Nanobody recognition of a charged helical face on a Streptomyces aldolase

The target site sets an acidic side chain among several basic ones, beside a small greasy patch and a threonine-proline loop. A binder has to answer charges of both signs and still bury enough nonpolar surface to hold on. The target is 4-hydroxy-4-methyl-2-oxoglutarate aldolase from Streptomyces, possibly one domain of it, and the binder is a nanobody. All structures and binding outcomes here come from a structure prediction model; no assay has tested them.

Target sequence: MSITPVPTADLYDEHGEALDICTTGFRQFGGRRLFAGPVRTVRCHEDNALLRELVHTPGEGAVLVVDGGGSPRTALVGDLIAGAAERNGWAGLIINGSVRDSVALGGLDLGVKALGTVPRKSGKTGAGAVDEPVTIGEVTFRAGDTVHADDDGVVVLRG
Starting nanobody sequence: QVQLVETGGGLVQTGGSLRLSCKASGRTDDIGSTGWFRQAPGKERDFVAKISFSGRTKTYADSVKGRFTISRDNASNMVYLLMNNLKPEDTAVYYCAAALWYNTYSNDPSEYAYWGQGTQVTVSS

Backbone model:
Amino acid sequence: MSITPVPTADLYDEHGEALDICTTGFRQFGGRRLFAGPVRTVRCHEDNALLRELVHTPGEGAVLVVDGGGSPRTALVGDLIAGAAERNGWAGLIINGSVRDSVALGGLDLGVKALGTVPRKSGKTGAGAVDEPVTIGEVTFRAGDTVHADDDGVVVLRG
Amino acid sequence: QVQLVETGGGLVQTGGSLRLSCKASGRTDDIGSTGWFRQAPGKERDFVAKISFSGRTKTYADSVKGRFTISRDNASNMVYLLMNNLKPEDTAVYYCAAALWYNTYSNDPSEYAYWGQGTQVTVSS
């Protein structure tokens, strides 16, 4: 279950063009700057009910990839959700969207990548999808893929 | 504050069916899980079933698996317990309960913040 993270540049040197490289310019918010794990996904729009629920379940070293459509208007993750992810054994969160409580996020032993910050909370309707493929930064993330992330980027190794 | 109101209890013969309903009102966006518990005379309050806010995760006590079905309707803030093939052992007061989204491992009644007043289910032989 536990995957040893490998620096993303080293993975490129080993695998070359077999490596899917996410082109999104994420910012690093979490205290764990190098992380890896099996992918879980959420797709949502300015609504964090599904991801909130999922991080409350045992992560078993997984990385949750959230496609929030890149919205800058509402935060999908703050300190309480990220704290739950850390406590429940998630390795990290990669968010195509916004977060809040950025200072608190930096204190967690959890990978957190996102596009930026905004103080406004997301809605809670439960709309969206769990574990369906999401395409972010020219990479399609599928549940069960392996992702590695560090300060240089986010990569997926396919077979 | 969340308020929960149960309906649908009653008297039914062995093998019969009932559907319990739980209406939630108030600050329902803080709910992470809604569950049903039951208390038979002289016994402790026991877990029956729970359903996550999204409806994607459902958990049942072993004694009711295959007979009871939990479901929810988010538009109306309703949670339902369909009880099929009822047995005299299912006779109890049934309570709807809600846990806040940040609670974990909530088959334990102590983890539930809000409770309804209960509805009686009586299964005759």

Residues are numbered sequentially along each chain, not by an antibody scheme. In the starting model, the binder's CDR2 gathers around the target's Glu53: Ser52 and Ser54 hydrogen-bond to it, and Phe53 packs on Ala49 and Lys124. Arg56 packs on Leu50 and Val130. In CDR1, Asp29 meets Arg52 and Lys124, while CDR3 places Trp101 on Arg52, Leu80 and Ile81. This design is the first baseline; each variant is compared with the baseline of its moment, which changes only when a variant is predicted to bind better.

1. Following aspartate in place of Ser54 and valine in place of Tyr102, the binder–target complex shows impaired binding in the prediction. Ser54, in CDR2, bonds to the target's Glu53 through both backbone and side chain; Tyr102, in CDR3, only grazes His56. Neither new residue is placed with confidence. Aspartate probably suffers from sharing Glu53's negative charge, though the pair cannot be separated. The baseline stays.

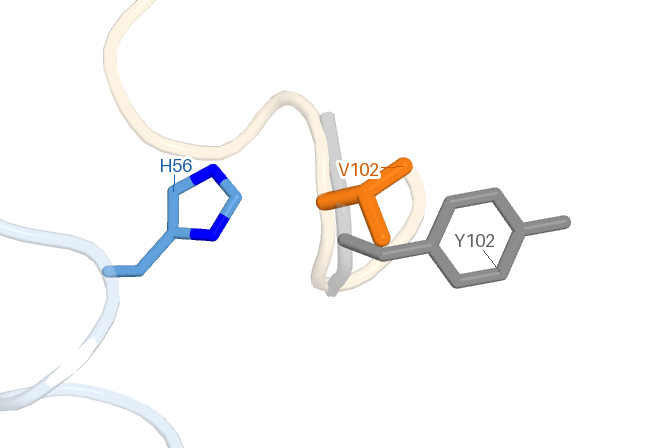
Valine (orange) in place of Tyr102 (gray), laid onto the earlier pose, with the target's His56 in blue. Only one of the repeated predictions is pictured each time, with dashes for its possible hydrogen bonds; the text counts only contacts that most of the models share.

2. The variant with histidine in place of Asp29 and tyrosine in place of Thr104 has an engagement with the target that likely fades. In CDR1, Asp29 makes a backbone hydrogen bond to Arg52 and packs on Lys124; Thr104, in CDR3, has no steady contact. The model places neither replacement reliably. Losing a negative charge beside two basic residues may contribute, but the edits are not isolated. The baseline is kept.

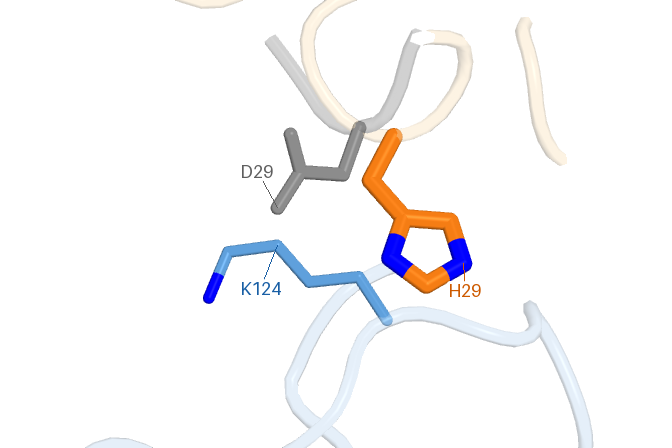
Histidine in place of Asp29, with the target's Lys124.

3. In the variant with threonine in place of Ser54 and aspartate in place of Tyr102, the binder's hold on the target is predicted to be stronger. Thr54 keeps both of serine's hydrogen bonds to Glu53 and also packs on Ala49, Leu50 and Glu53. Asp102 replaces tyrosine's faint touch on His56 with a salt bridge to Arg87. Nearby, Tyr105 gains a hydrogen bond to Glu53's backbone and packs on the target's Thr57, while Trp101 gives up its backbone bond to His56. Added nonpolar contact and paired charges plausibly both help; their shares are unknown. Both edits enter the baseline.

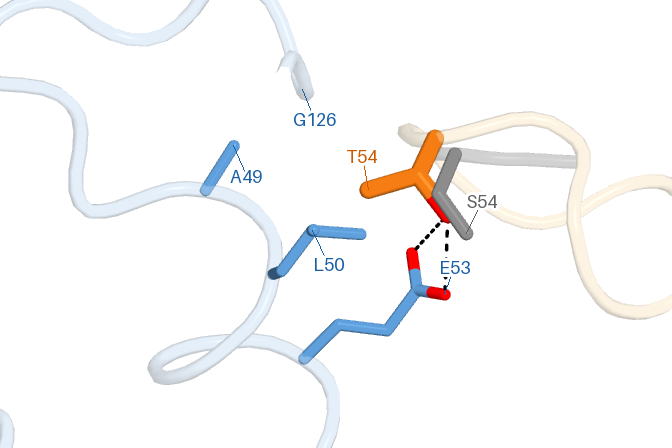
Threonine in place of Ser54, with the target's Ala49, Leu50, Glu53 and Gly126.

4. Introducing histidine in place of Ser52 is predicted to lower binding to the target by a large margin. Ser52, in CDR2, hydrogen-bonds to Glu53, and the model finds no dependable position for the histidine. The likely problem is size: a ring must fit where a small hydroxyl side chain sat. The baseline is unchanged.

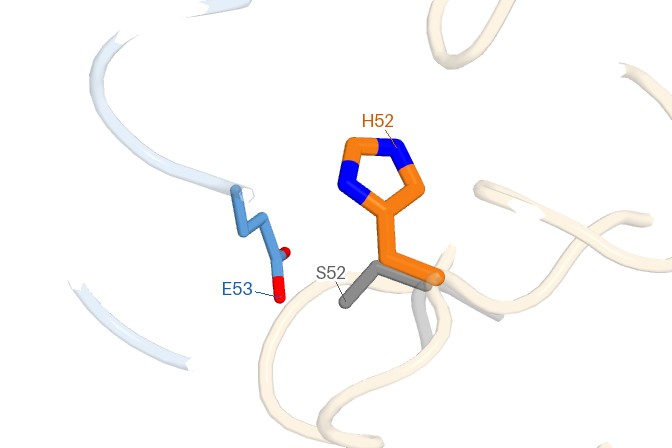
Histidine in place of Ser52, with the target's Glu53.

5. Leucine in place of Tyr105 with threonine in place of Asn107: by prediction, probably a better binder. Both positions are in CDR3. Tyr105 hydrogen-bonds to Glu53's backbone and packs on the target's Thr57; Leu105 loses that bond but packs on Thr57 and Pro58 together. Position 107 has no steady contact before or after. A nonpolar side chain plausibly suits the threonine-proline loop, though leucine was not tried alone. Both edits join the baseline.

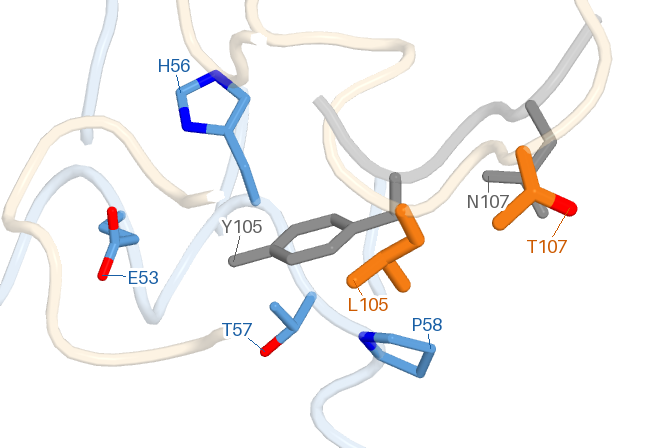
Leucine in place of Tyr105 and threonine in place of Asn107, with the target's Glu53, His56, Thr57 and Pro58.

6. Following glycine in place of Thr54, the binder–target complex shows severely impaired binding in the prediction. Thr54 packs on Ala49, Leu50 and Glu53 and bonds to Glu53 through backbone and side chain. Glycine has no side chain to supply the packing or the side-chain bond, which probably accounts for much of the loss, and its own position is uncertain. Thr54 remains in the baseline.

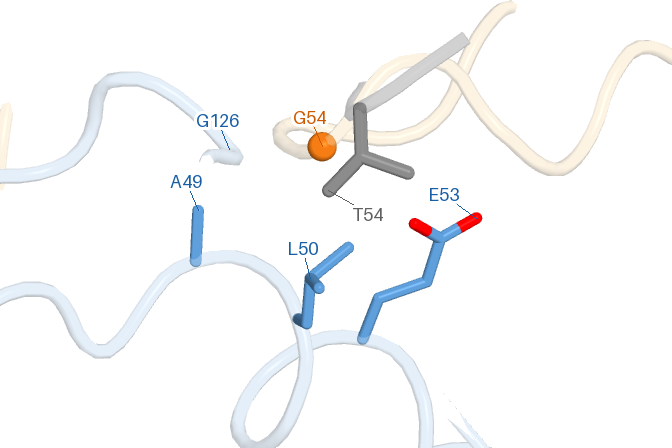
Glycine in place of Thr54, with the target's Ala49, Leu50, Glu53 and Gly126.

7. The variant with leucine in place of Phe53 and proline in place of Thr54 has an engagement with the target that likely fades drastically. Phe53 packs on Ala49 and makes a backbone hydrogen bond to Glu53, next to Thr54's contacts with the same helix. Neither replacement settles into a trustworthy pose. Proline lacks threonine's hydroxyl, a probable cost, but leucine's part cannot be told apart. The baseline carries on as before.

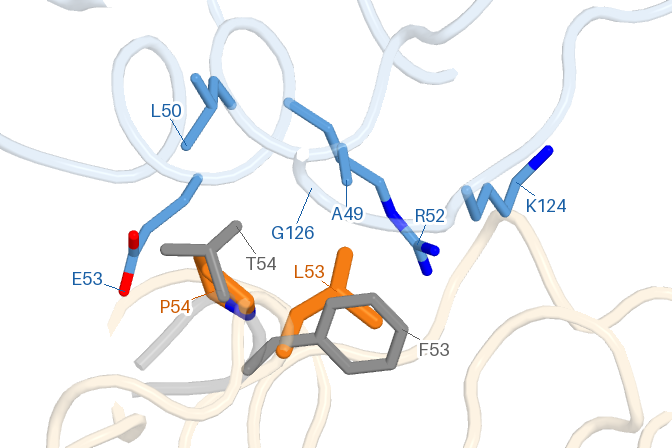
Proline in place of Thr54 and leucine in place of Phe53, with the target's Ala49, Leu50, Arg52, Glu53, Lys124 and Gly126.

8. In the variant with asparagine in place of the binder's Thr57, the hold on the target is predicted to be about unchanged. This CDR2 threonine has only a marginal contact with Glu53, whereas asparagine hydrogen-bonds to it. The new bond may do little more than replace one with water. The edit is not carried forward.

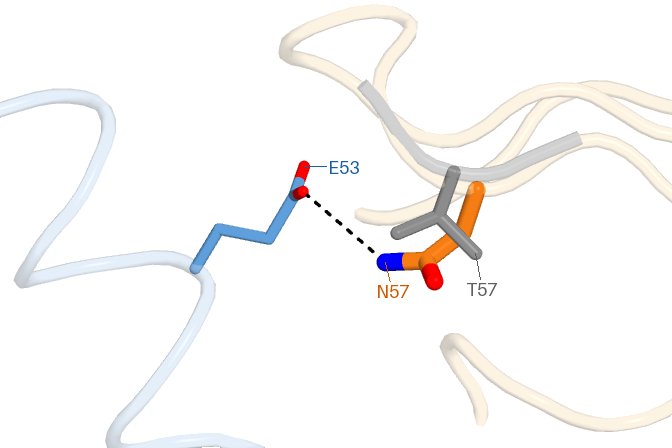
Asparagine in place of the binder's Thr57, with the target's Glu53.

9. Introducing threonine in place of Gly32 is predicted to lower binding to the target greatly. Gly32, in CDR1, makes only slight contact with Glu53, and threonine's placement is unreliable. So large a loss is not explained by the contacts; the added bulk where there was no side chain is one possible cause. Gly32 stays in the baseline.

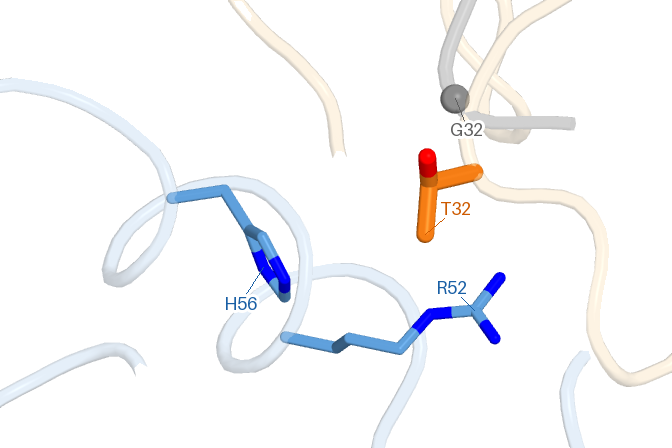
Threonine in place of Gly32, with the target's Arg52 and His56.

10. Serine in place of Thr54: by prediction, probably a much worse binder. Serine keeps the side-chain hydrogen bond to Glu53 but loses the backbone bond and the packing on Ala49, Leu50 and Glu53. Leu105 also lets go of Pro58. The two side chains differ by a single methyl group, so that small nonpolar contact appears to matter here. The baseline retains threonine.

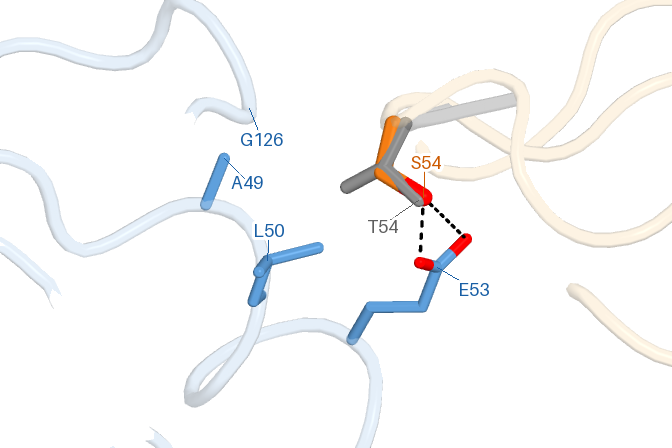
Serine in place of Thr54, with the target's Ala49, Leu50, Glu53 and Gly126.

11. Following leucine in place of Thr104, the binder–target complex shows improved binding in the prediction. Thr104, in CDR3, has no steady partner; Leu104 packs on His56. The gain plausibly comes from nonpolar contact where the binder previously had none. With a single edit, the predicted benefit belongs to this position. Leu104 enters the baseline.

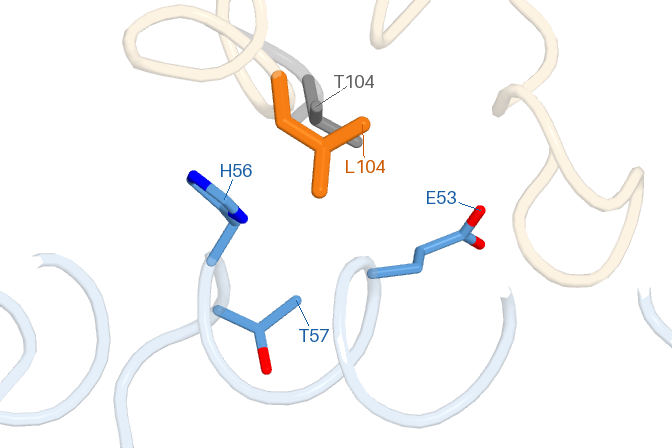
Leucine in place of Thr104, with the target's Glu53, His56 and Thr57.

12. The variant with phenylalanine in place of Leu104 and asparagine in place of Leu105 has an engagement with the target that likely fades. Phe104 spreads over Glu53, His56 and Thr57, more than leucine's single contact with His56. Asn105, however, has no steady contact where Leu105 packed on Thr57 and Pro58. Replacing a nonpolar side chain with a polar one at the loop is the likelier cost, though the edits came together. Both leucines stay.

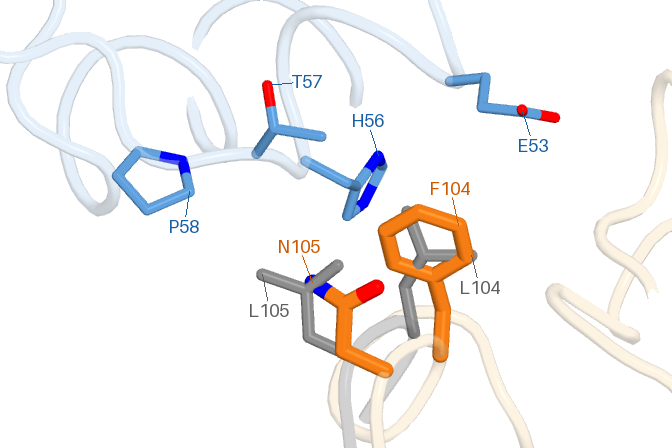
Phenylalanine in place of Leu104 and asparagine in place of Leu105, with the target's Glu53, His56, Thr57 and Pro58.

13. In the variant with lysine in place of Ser52, the binder's hold on the target is predicted to be weaker. Lysine packs on Glu53 but does not keep serine's hydrogen bond, despite its opposite charge. Phe53 gains packing on Ala49, and Arg56 gains bonds to the backbones of Gly126 and Gly128 while losing Val130. These gains do not rescue the variant; a long side chain may simply be too large here. Ser52 is retained.

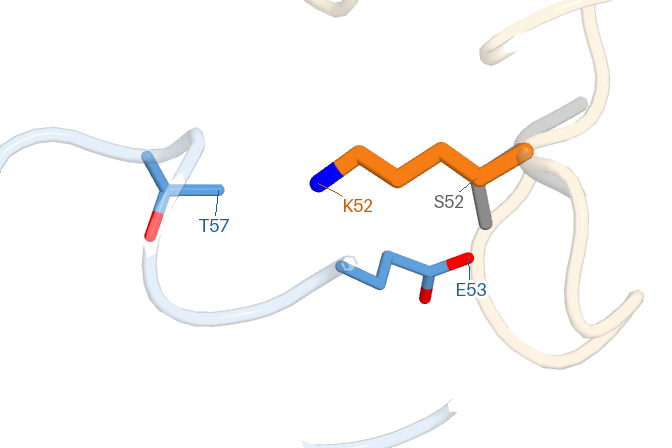
Lysine in place of Ser52, with the target's Glu53 and Thr57.

14. Introducing serine in place of Thr54 and isoleucine in place of Leu104 is predicted to lower binding to the target sharply. Ser54 keeps both hydrogen bonds to Glu53 but no longer packs on the helix, while Ile104 packs on Glu53 as well as His56. The missing methyl contact is again the likely weakness, since the hydrogen bonds survive. Isoleucine's own effect remains unresolved. The baseline stands.

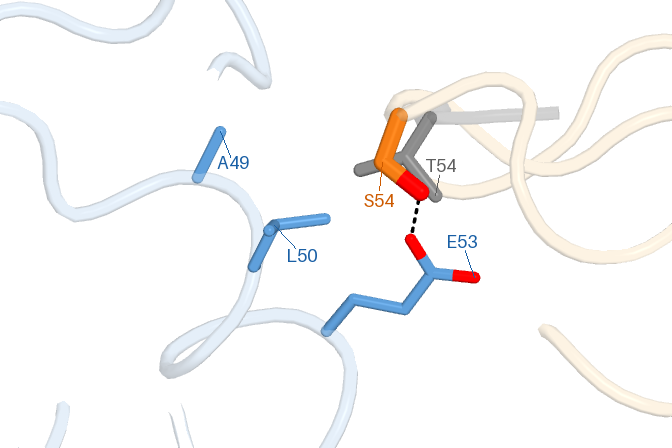
Serine in place of Thr54, with the target's Ala49, Leu50 and Glu53.

15. Threonine in place of Asp29 with leucine in place of Phe53: by prediction, probably a far worse binder. In this baseline, Asp29 forms a salt bridge with Arg52 and packs on Lys124, and Phe53 lightly touches Ala49, Arg52, Glu53 and Lys124. Neither replacement has a reliable pose. Uncharged threonine cannot form the salt bridge, a probable part of the loss, but the share due to Phe53 is unknown. The baseline keeps both original residues.

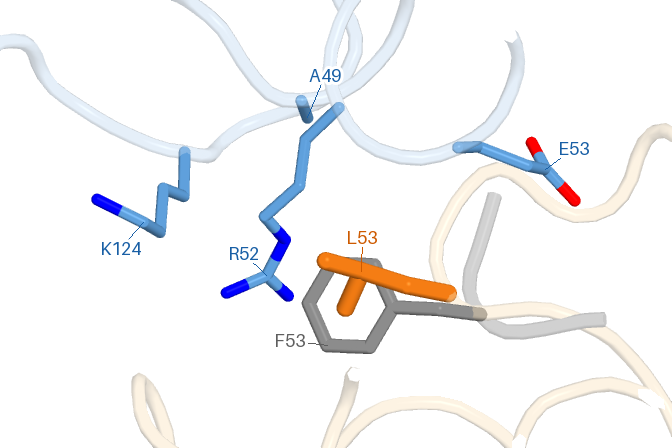
Leucine in place of Phe53, with the target's Ala49, Arg52, Glu53 and Lys124.

16. Following alanine in place of Ser52 and serine in place of Thr54, the binder–target complex shows heavily impaired binding in the prediction. Ala52 packs on Glu53 but has no hydroxyl to bond with it; Ser54 keeps its bonds to Glu53 and loses its packing. Phe53 and Arg56 pick up contacts elsewhere, without evident benefit. Loss of the methyl at position 54 probably contributes, and alanine's effect cannot be isolated. Neither edit is adopted.

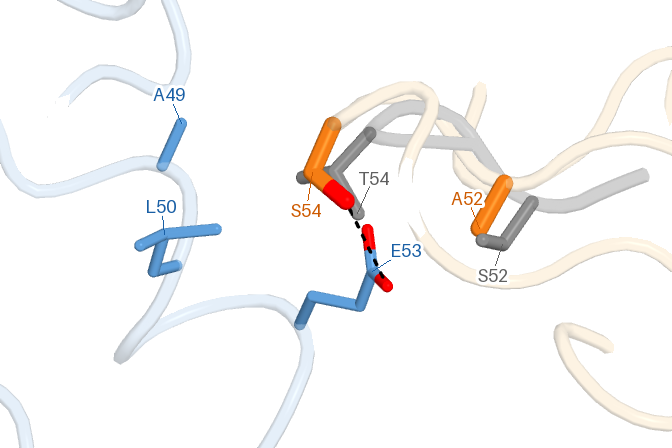
Serine in place of Thr54 and alanine in place of Ser52, with the target's Ala49, Leu50 and Glu53.

17. The variant with proline in place of Ser52 and methionine in place of Leu105 has an engagement with the target that likely fades. Pro52 packs on Glu53 without the hydrogen bond, and Met105 keeps Thr57 but loses Pro58. Leu104 gains contact with Glu53. Proline's lack of a hydroxyl is a plausible cost, though methionine may share the blame. The baseline is not altered.

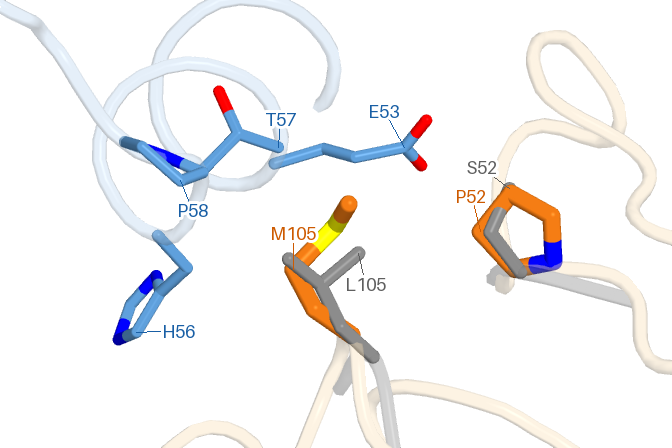
Methionine in place of Leu105 and proline in place of Ser52, with the target's Glu53, His56, Thr57 and Pro58.

18. In the variant with leucine in place of Phe53 and aspartate in place of Arg56, the binder's hold on the target is predicted to be far weaker. Arg56 packs on Val130 but lies near Arg40, a like charge. Aspartate would remove that clash of charge, yet neither new residue is confidently placed. Losing arginine's long side chain from Val130 may outweigh any electrostatic relief; the pair leaves this open. The baseline remains.

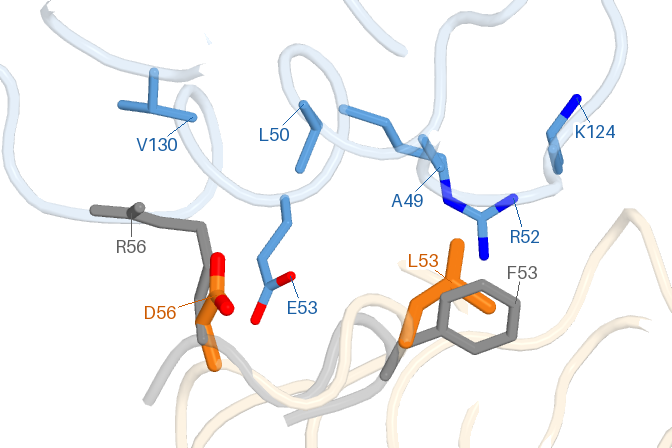
Leucine in place of Phe53 and aspartate in place of Arg56, with the target's Ala49, Leu50, Arg52, Glu53, Lys124 and Val130.

The overall best design is therefore the baseline reached with leucine at position 104. It differs from the start by Thr54, Asp102, Leu104, Leu105 and Thr107, and is predicted to bind far better, with moderate confidence in its modelled interface.

Final nanobody sequence: QVQLVETGGGLVQTGGSLRLSCKASGRTDDIGSTGWFRQAPGKERDFVAKISFTGRTKTYADSVKGRFTISRDNASNMVYLLMNNLKPEDTAVYYCAAALWDNLLSTDPSEYAYWGQGTQVTVSS

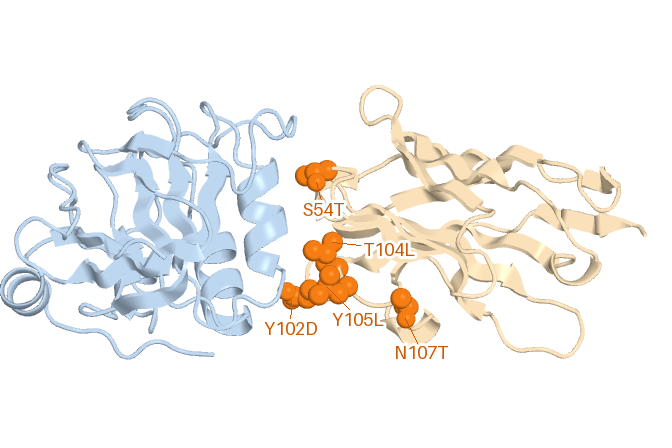
The whole final complex, with the target in pale blue, the binder in pale orange and the side chains that differ from the start as orange spheres.

What this target wants from a binder

The predictions favor a compact, polar CDR2 against the target's Glu53. Position 54 carries the clearest lesson: threonine combines hydrogen bonding with a small nonpolar contact on Ala49 and Leu50, and both serine and glycine alone are predicted to be much worse. Position 52 favors serine; histidine and lysine each cost binding alone, while alanine and proline fail only in company. Around the basic residues, the predictions favor acids: Asp29 facing Arg52 and Lys124, and Asp102 facing Arg87, although neither was tested alone. In CDR3, leucine at 104 is supported by itself against His56, and leucine at 105 appears to suit the Thr57-Pro58 loop, with its evidence always shared. Phe53 and Arg56 are best left in place, since every variant changing them is predicted to fail badly, always alongside another edit. The predictions also advise against a side chain at Gly32, against an acid facing Glu53, and against counting contacts as proof: several variants gain some and are still predicted to bind worse.